# Designing a minibinder against a RelE/ParE family toxin

The target is a RelE/ParE family toxin of a type II toxin-antitoxin system from Pseudomonadota.

Target sequence: MRLVPAARDDLRDIRIYSKAAFGAVAARAYLNGLRTVFDLLVDHPSVGIAERDLGEDIRSHGFRSHRVYYIAGPYGVRVIRILHHTRDVMLAIGGGA

Starting minibinder sequence: SESPTERRVRIFLELVEALGLKLSPVEKARRMLRMARNSKDRSPRARALKRRLERLYARARAQ

Structure prediction before any mutation:
Amino acid sequence: MRLVPAARDDLRDIRIYSKAAFGAVAARAYLNGLRTVFDLLVDHPSVGIAERDLGEDIRSHGFRSHRVYYIAGPYGVRVIRILHHTRDVMLAIGGGA
Amino acid sequence: SESPTERRVRIFLELVEALGLKLSPVEKARRMLRMARNSKDRSPRARALKRRLERLYARARAQ
Repeated sequence: MRLVPAARDDLRDIRIYSKAAFGAVAARAYLNGLRTVFDLLVDHPSVGIAERDLGEDIRSHGFRSHRVYYIAGPYGVRVIRILHHTRDVMLAIGGGA
Repeated sequence: SESPTERRVRIFLELVEALGLKLSPVEKARRMLRMARNSKDRSPRARALKRRLERLYARARAQ
């Protein structure tokens, strides 16, 4: 399993933001939860949702406020990005699709 | 605030960049426009993005 450079940057940004917003203990717990997700993807690379409109072989798996975008290849999982959900989805559900 | 359609297009562009994919301007515009056209998002921001993507696609094809 490998994080591409952009995903490594995402993880760093999550750590910095979480520590500033919720303190070091909460940030560490969140990052440990993400590591558990990475272990799950290594063991079960097909568990994520196929993201066909984003590209061939791209899959995603949610974790709390983030979604992990990855490719399951013959030589392992490559994590591409770890992106935050938007609150707009919650407003759209409440406001009226 | 970002509409669901704007978010989907942004995610696409972020993944293209992260993967170093070499898509032509026409190919990028076509895929973004397809995402906007397939969306059920009826918001004014989504409609505005669709119009901008239509213009972008037209310009890219003309080059």

Every structure and every effect on binding described here comes from computation, not experiment.

Mutant 1. R8I probably impairs binding severely, by prediction, relative to the reference (the best design so far, here the starting one). Arg8, in the binder's first helix, forms salt bridges with target Glu51 and Asp53 and rests against target Leu54. Isoleucine is short and uncharged, so it cannot pair with either carboxylate, which may be why the mutant has no reliable bound pose. Arg8 stays.

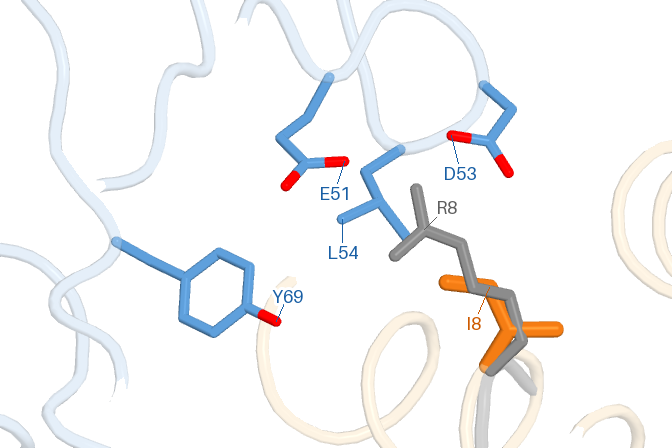
R8I laid onto the reference pose, with the old side chain gray, the new one orange, and target Glu51, Asp53, Leu54 and Tyr69 blue. Throughout, dashed lines are the polar contacts of just the one model drawn; the text goes by what most predictions agree on, which may be fewer bonds.

Mutant 2. For E14Q with L15W, predicted binding deteriorates sharply relative to the reference. Binder Glu14 forms a salt bridge with target Arg81, while binder Leu15 nestles among target Leu54, Ile58, Tyr69, Ile80 and Arg81. The mutant cannot be placed with confidence. Glutamine gives up the charge and tryptophan may overfill the site, but the two effects cannot be separated. Neither edit is kept.

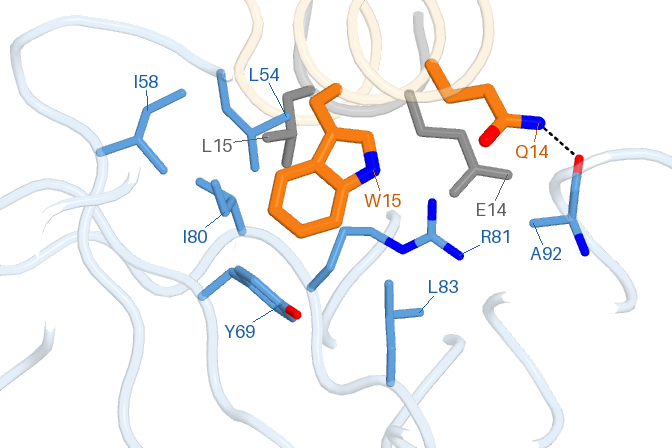
E14Q and L15W with target Leu54, Ile58, Tyr69, Ile80 and Arg81.

Mutant 3. A18L seems to diminish predicted affinity greatly. Ala18, in the binder's first helix, sets its methyl group against target Arg81. With leucine there, no dependable complex emerges. A plausible reading is that the helix lies too close to the target at this point to admit a larger side chain. Alanine is retained.

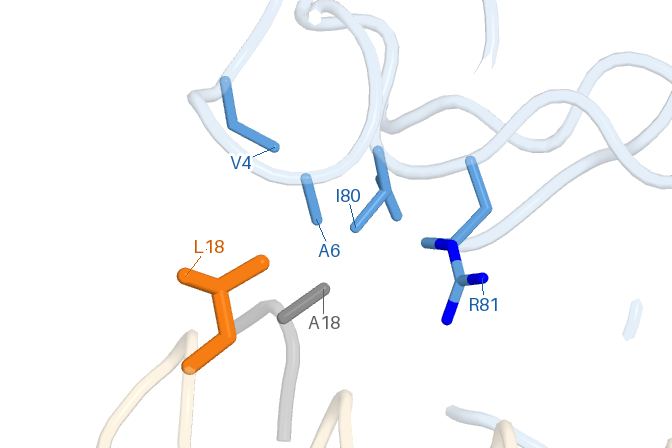
A18L beside target Val4, Ala6, Ile80 and Arg81.

Mutant 4. M35K probably improves binding, as modelled. In the binder's second helix, Met35 lies against target Leu54, whereas Lys35 forms a salt bridge with target Asp53. The pose shifts: binder Glu14 gains a backbone hydrogen bond to target Arg81, binder Lys28 bonds to the backbone of target Arg52, and binder Met32 meets target Asp53, while binder Arg7 eases off target His85. A positive charge appears to suit this acidic patch, though the shift may also contribute. This mutant becomes the reference.

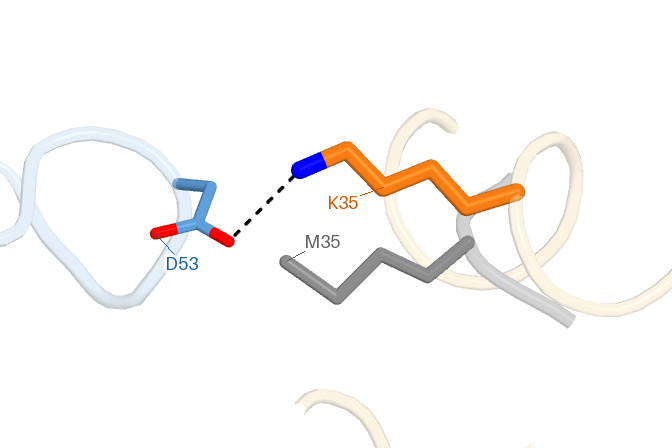
M35K near target Asp53, with the old binder laid onto the new pose.

Mutant 5. With A18I and K35M, computed binding falls far below that of the reference. The edits enlarge the binder residue facing target Arg81 and remove the salt bridge to target Asp53, and no trustworthy pose results. K35M alone would merely restore the starting design, which does have a defined pose, so crowding by Ile18 likely adds to the loss. Both edits are dropped.

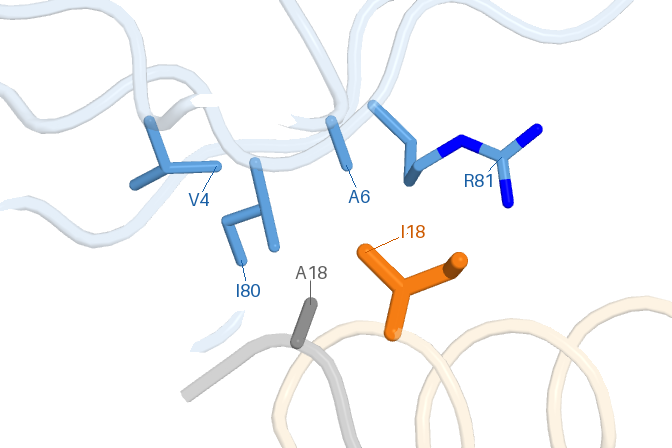
A18I with target Val4, Ala6, Ile80 and Arg81.

Mutant 6. E14M seems to leave predicted affinity about the same. Like Glu14, binder Met14 makes a backbone hydrogen bond to target Arg81, but its side chain leaves that residue for target Leu83 and Ala92. Binder Glu2 and Arg10 also reach target Val89, and Arg10 meets target Ala92. The added contacts bring no clear benefit, and the reference keeps Glu14.

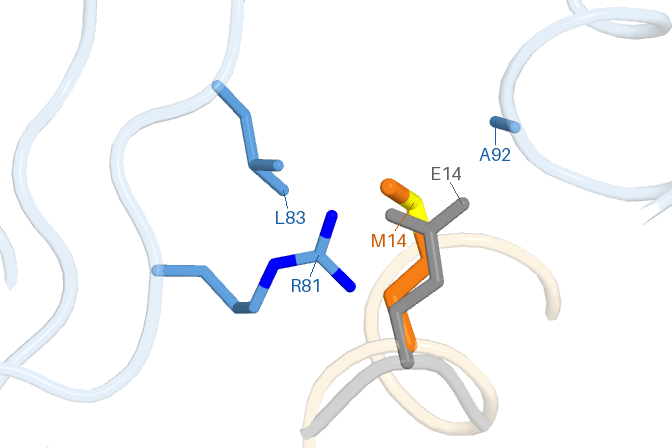
E14M among target Arg81, Leu83 and Ala92.

Mutant 7. K28Y probably impairs binding heavily, according to the prediction. Lys28, in the binder's second helix, donates a hydrogen bond to the backbone of target Arg52 and lies against target Gly55. A rigid aromatic ring may be unable to follow the path of the slender, flexible lysine, although the mutant's placement is too uncertain to show this. Lys28 remains.

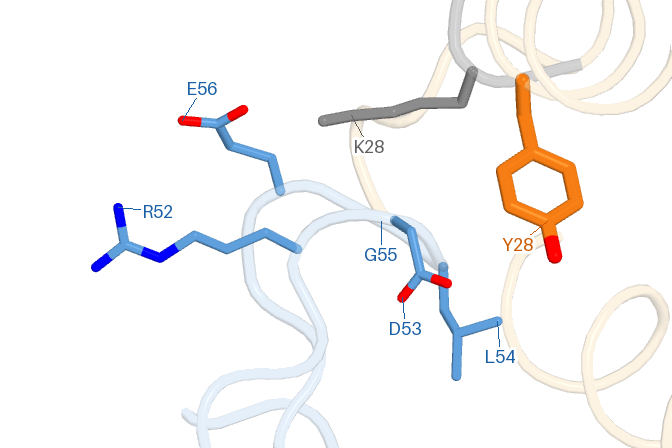
K28Y laid onto the reference pose, beside target residues Arg52 through Glu56.

Mutant 8. For R8K, modelled binding deteriorates steeply against the reference. Lysine preserves the charge with which binder Arg8 engages target Glu51 and Asp53, yet no convincing pose is found. Taken with R8I, this suggests that charge alone is insufficient: arginine's longer reach and broad guanidinium group may be needed to span both carboxylates. The edit is discarded.

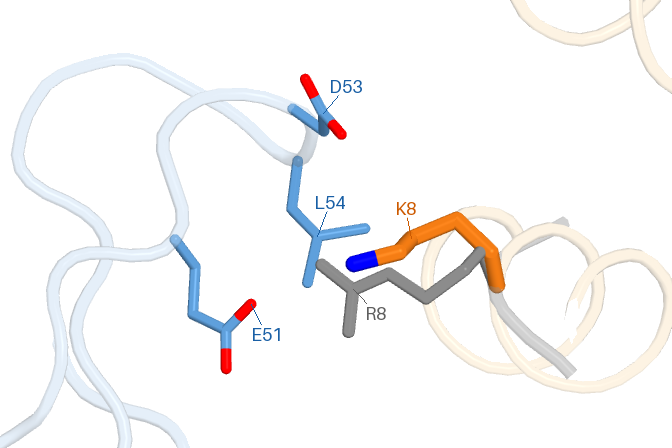
R8K facing target Glu51, Asp53 and Leu54.

Mutant 9. R7F seems to diminish computed affinity by a wide margin. In the reference, binder Arg7 only grazes target Tyr69 and His85, so its contacts do not explain why the mutant lacks a reliable pose. In the starting design it donates a hydrogen bond to the backbone of target His84, which hints at a polar role that phenylalanine cannot fill. Arg7 is kept.

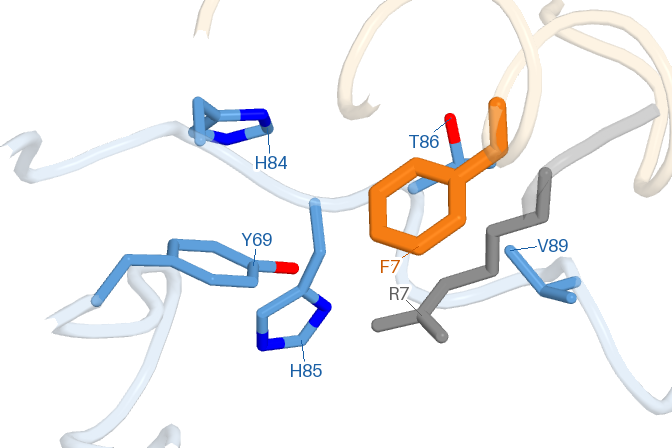
R7F with target Tyr69, His84, His85, Thr86 and Val89.

Mutant 10. E2R with R10E probably impairs binding in the model. In the reference, neither Glu2, in the binder's opening loop, nor Arg10, in its first helix, holds a steady target contact. The new Arg2 only brushes target residues His85 through Asp88, while Glu10 presses against target Asp88. Repulsion between these carboxylates is a plausible cost, though the edits are not separated. Binder Arg7 regains its hydrogen bond to the backbone of target His84, but the reference stands.

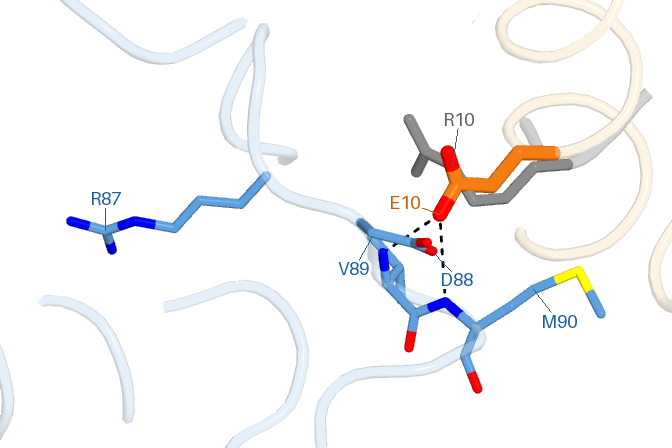
R10E near target Arg87, Asp88, Val89 and Met90.

Mutant 11. E14I seems to enhance predicted affinity. Binder Glu14 contacts only target Arg81, whereas Ile14 gives up the backbone hydrogen bond and fits against target Arg81, Leu83 and Leu91. Binder Arg10 now bonds to the backbone of target Asp88 and touches target Val89, and binder Arg52 bonds to the backbone of target Ala92, although binder Ile11 loses target Leu83. Since methionine brings no gain here, isoleucine's compact, branched shape may matter as well as its hydrophobicity. E14I joins M35K in the reference.

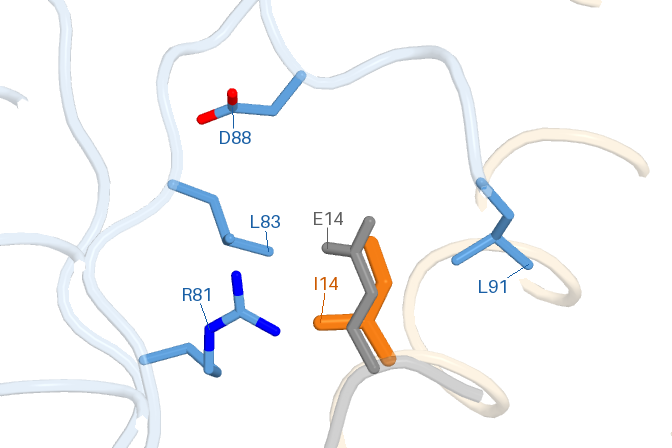
E14I among target Arg81, Leu83, Asp88 and Leu91.

Mutant 12. With R52L, expected binding drops far below the reference. The binder's Arg52, in its third helix, leans on target Ala92 and donates a hydrogen bond to that residue's backbone. A leucine side chain is shorter and has no donor, which could account for the absence of a dependable pose. The arginine stays.

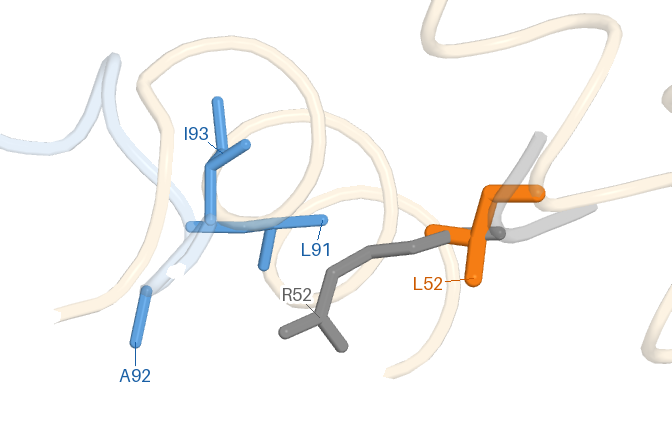
Binder R52L laid onto the reference pose, near target Leu91, Ala92 and Ile93.

Mutant 13. I14E with A18I probably impairs binding badly, as computed. The first edit removes the binder isoleucine that meets target Arg81, Leu83 and Leu91, and the second adds bulk opposite target Arg81. No credible complex is obtained. I14E alone would simply recreate mutant 4, so the result again suggests limited room at binder position 18. Neither edit carries forward.

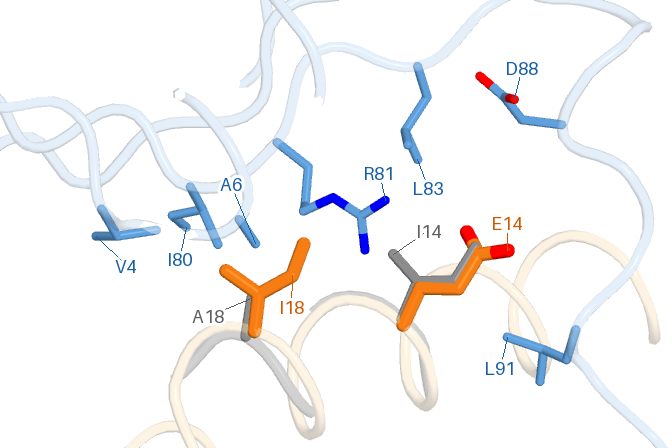
I14E and A18I laid onto the reference pose, with target Val4, Ala6, Ile80, Arg81, Leu83 and Leu91.

Mutant 14. For L15I with K35I, predicted binding improves on the reference. Binder Ile15 keeps target Tyr69 and Ile80 but loses Leu54, Ile58 and Arg81, and binder Ile35 rests on target Asp53 without a salt bridge. Binder Ile11 recovers target Leu83, while binder Lys28 and Met32 lose their hold on the target. These changes, mostly losses, do not readily explain the gain, and neither edit can be credited alone. The Lys35 salt bridge appears dispensable in this setting. Both edits enter the reference.

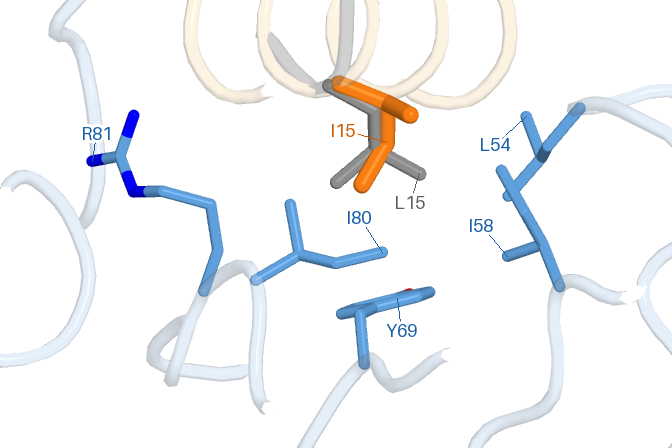
L15I among target Leu54, Ile58, Tyr69, Ile80 and Arg81.

Mutant 15. R10E with I11L seems to diminish modelled affinity. Binder Arg10 bonds to the backbone of target Asp88 and touches target Leu91, whereas Glu10 meets only target Met90. Binder Leu11 keeps target Leu54 and Tyr69 but not Leu83. Nearby, binder Arg7, Ile14 and Ile15 lose contacts with target His85, Leu83 and Ile80, respectively. Either the missing donor or the altered branching could loosen the seating of the helix. Both edits are set aside.

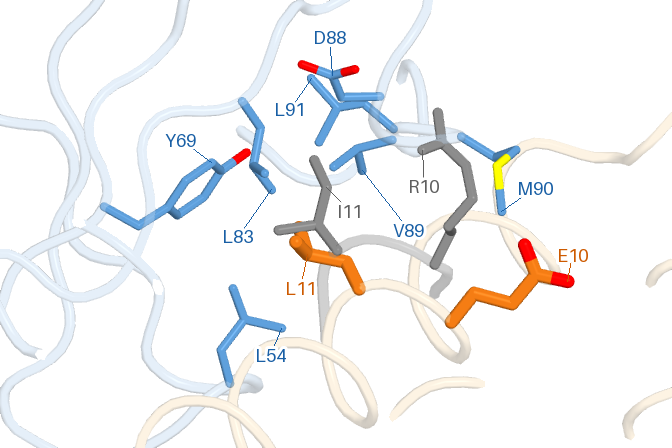
R10E and I11L with target Leu54, Tyr69, Leu83, Asp88, Met90 and Leu91.

Mutant 16. E6Y with L49F probably makes little difference to predicted binding. Binder Glu6, in the first helix, and Leu49, in the third, only skim target Ile93, and neither aromatic replacement finds a lasting contact. Extra hydrophobic surface presumably earns nothing unless it is buried against a partner. The reference is unchanged.

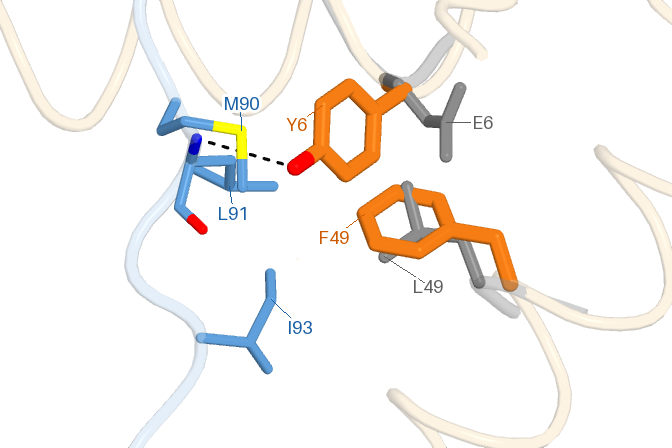
E6Y and L49F with target Met90, Leu91 and Ile93.

Mutant 17. With I11E and A18Y, computed binding deteriorates greatly relative to the reference. Binder Ile11 sits among target Leu54, Tyr69 and Leu83, where burying a carboxylate should be costly, and tyrosine is much larger than the binder alanine facing target Arg81. Either edit could explain why the mutant cannot be positioned reliably, and both are rejected.

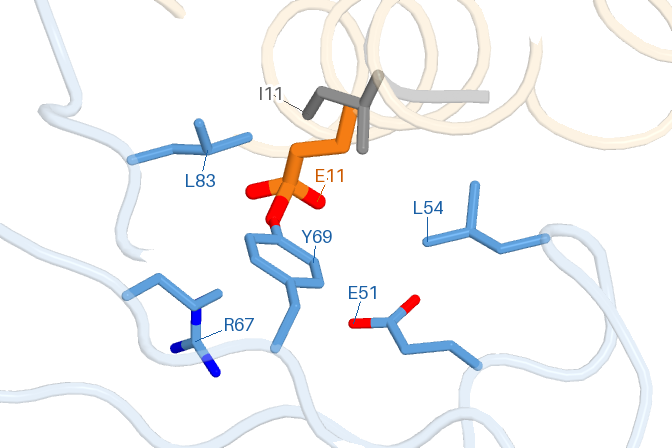
I11E with target Glu51, Leu54, Arg67, Tyr69 and Leu83.

Mutant 18. E2Q with F12G seems to enhance predicted affinity. Binder Glu2 has no steady partner, but Gln2 lies against target Asp88 and Val89 and bonds to the latter's backbone. In the binder's first helix, Phe12 rests on target Leu54, which Gly12 scarcely reaches. Binder Arg10 gains a hydrogen bond to the backbone of target Leu91, and binder Leu13 and Ile14 pick up target Leu91 and Val89, respectively. Removing a negative charge near target Asp88 may help, as may removing a bulky ring, but neither is tested alone. Both edits are kept.

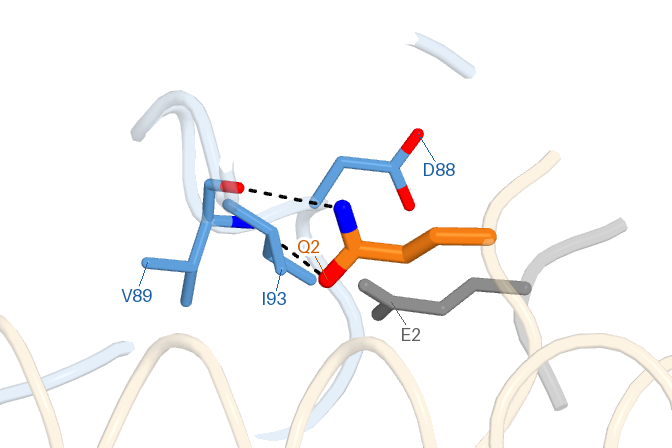
E2Q with target Asp88, Val89 and Ile93.

Mutant 18 is the best design of the series. It differs from the start by E2Q, F12G, E14I, L15I and M35I, and is predicted to bind far better, with a confidently modelled interface.

Final sequence: SQSPTERRVRIGLIIVEALGLKLSPVEKARRMLRIARNSKDRSPRARALKRRLERLYARARAQ

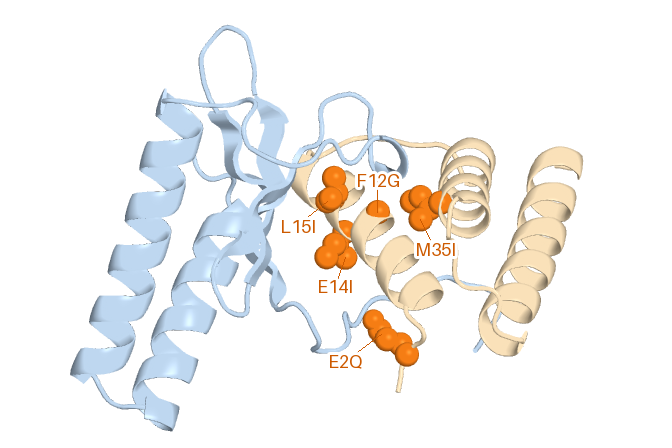
The whole final complex, with the target pale blue, the binder pale orange, and side chains that differ from the start as orange spheres.

The predictions favor a binder whose first helix presents an aliphatic face to the target. Binder Ile11, Ile15 and Leu19 together cover target Leu54, Ile58, Tyr69, Ile71, Ile80 and Leu83. At binder position 14, isoleucine is preferred to glutamate or methionine, and in the final complex it meets target Leu83, Val89 and Leu91. Binder position 18, opposite target Arg81, is best left as alanine: every mutant with a larger residue there fares far worse, although only leucine is tried as a single edit.

Around this face, the predictions favor arginines. Binder Arg8 pairs with target Glu51 and Asp53, and even lysine does not substitute. Binder Arg7 and Arg10, joined by Gln2, make hydrogen bonds to the target backbone between His84 and Leu91. In the binder's second helix, Arg31 and Arg34 bond to the backbone of target Leu54 and Asp53, though neither is varied. Binder position 35 accepts lysine or, alongside L15I, isoleucine. Binder Lys28 and Arg52 are worth keeping, since replacing them is costly in earlier references even though neither has a steady contact in the final complex.

The changes to avoid, by prediction, are added bulk at binder position 18 and hydrophobic or aromatic replacements for the basic residues at 7, 8, 28 and 52. Paired edits also argue, less directly, against tryptophan at 15 and negative charge at 10 or 11.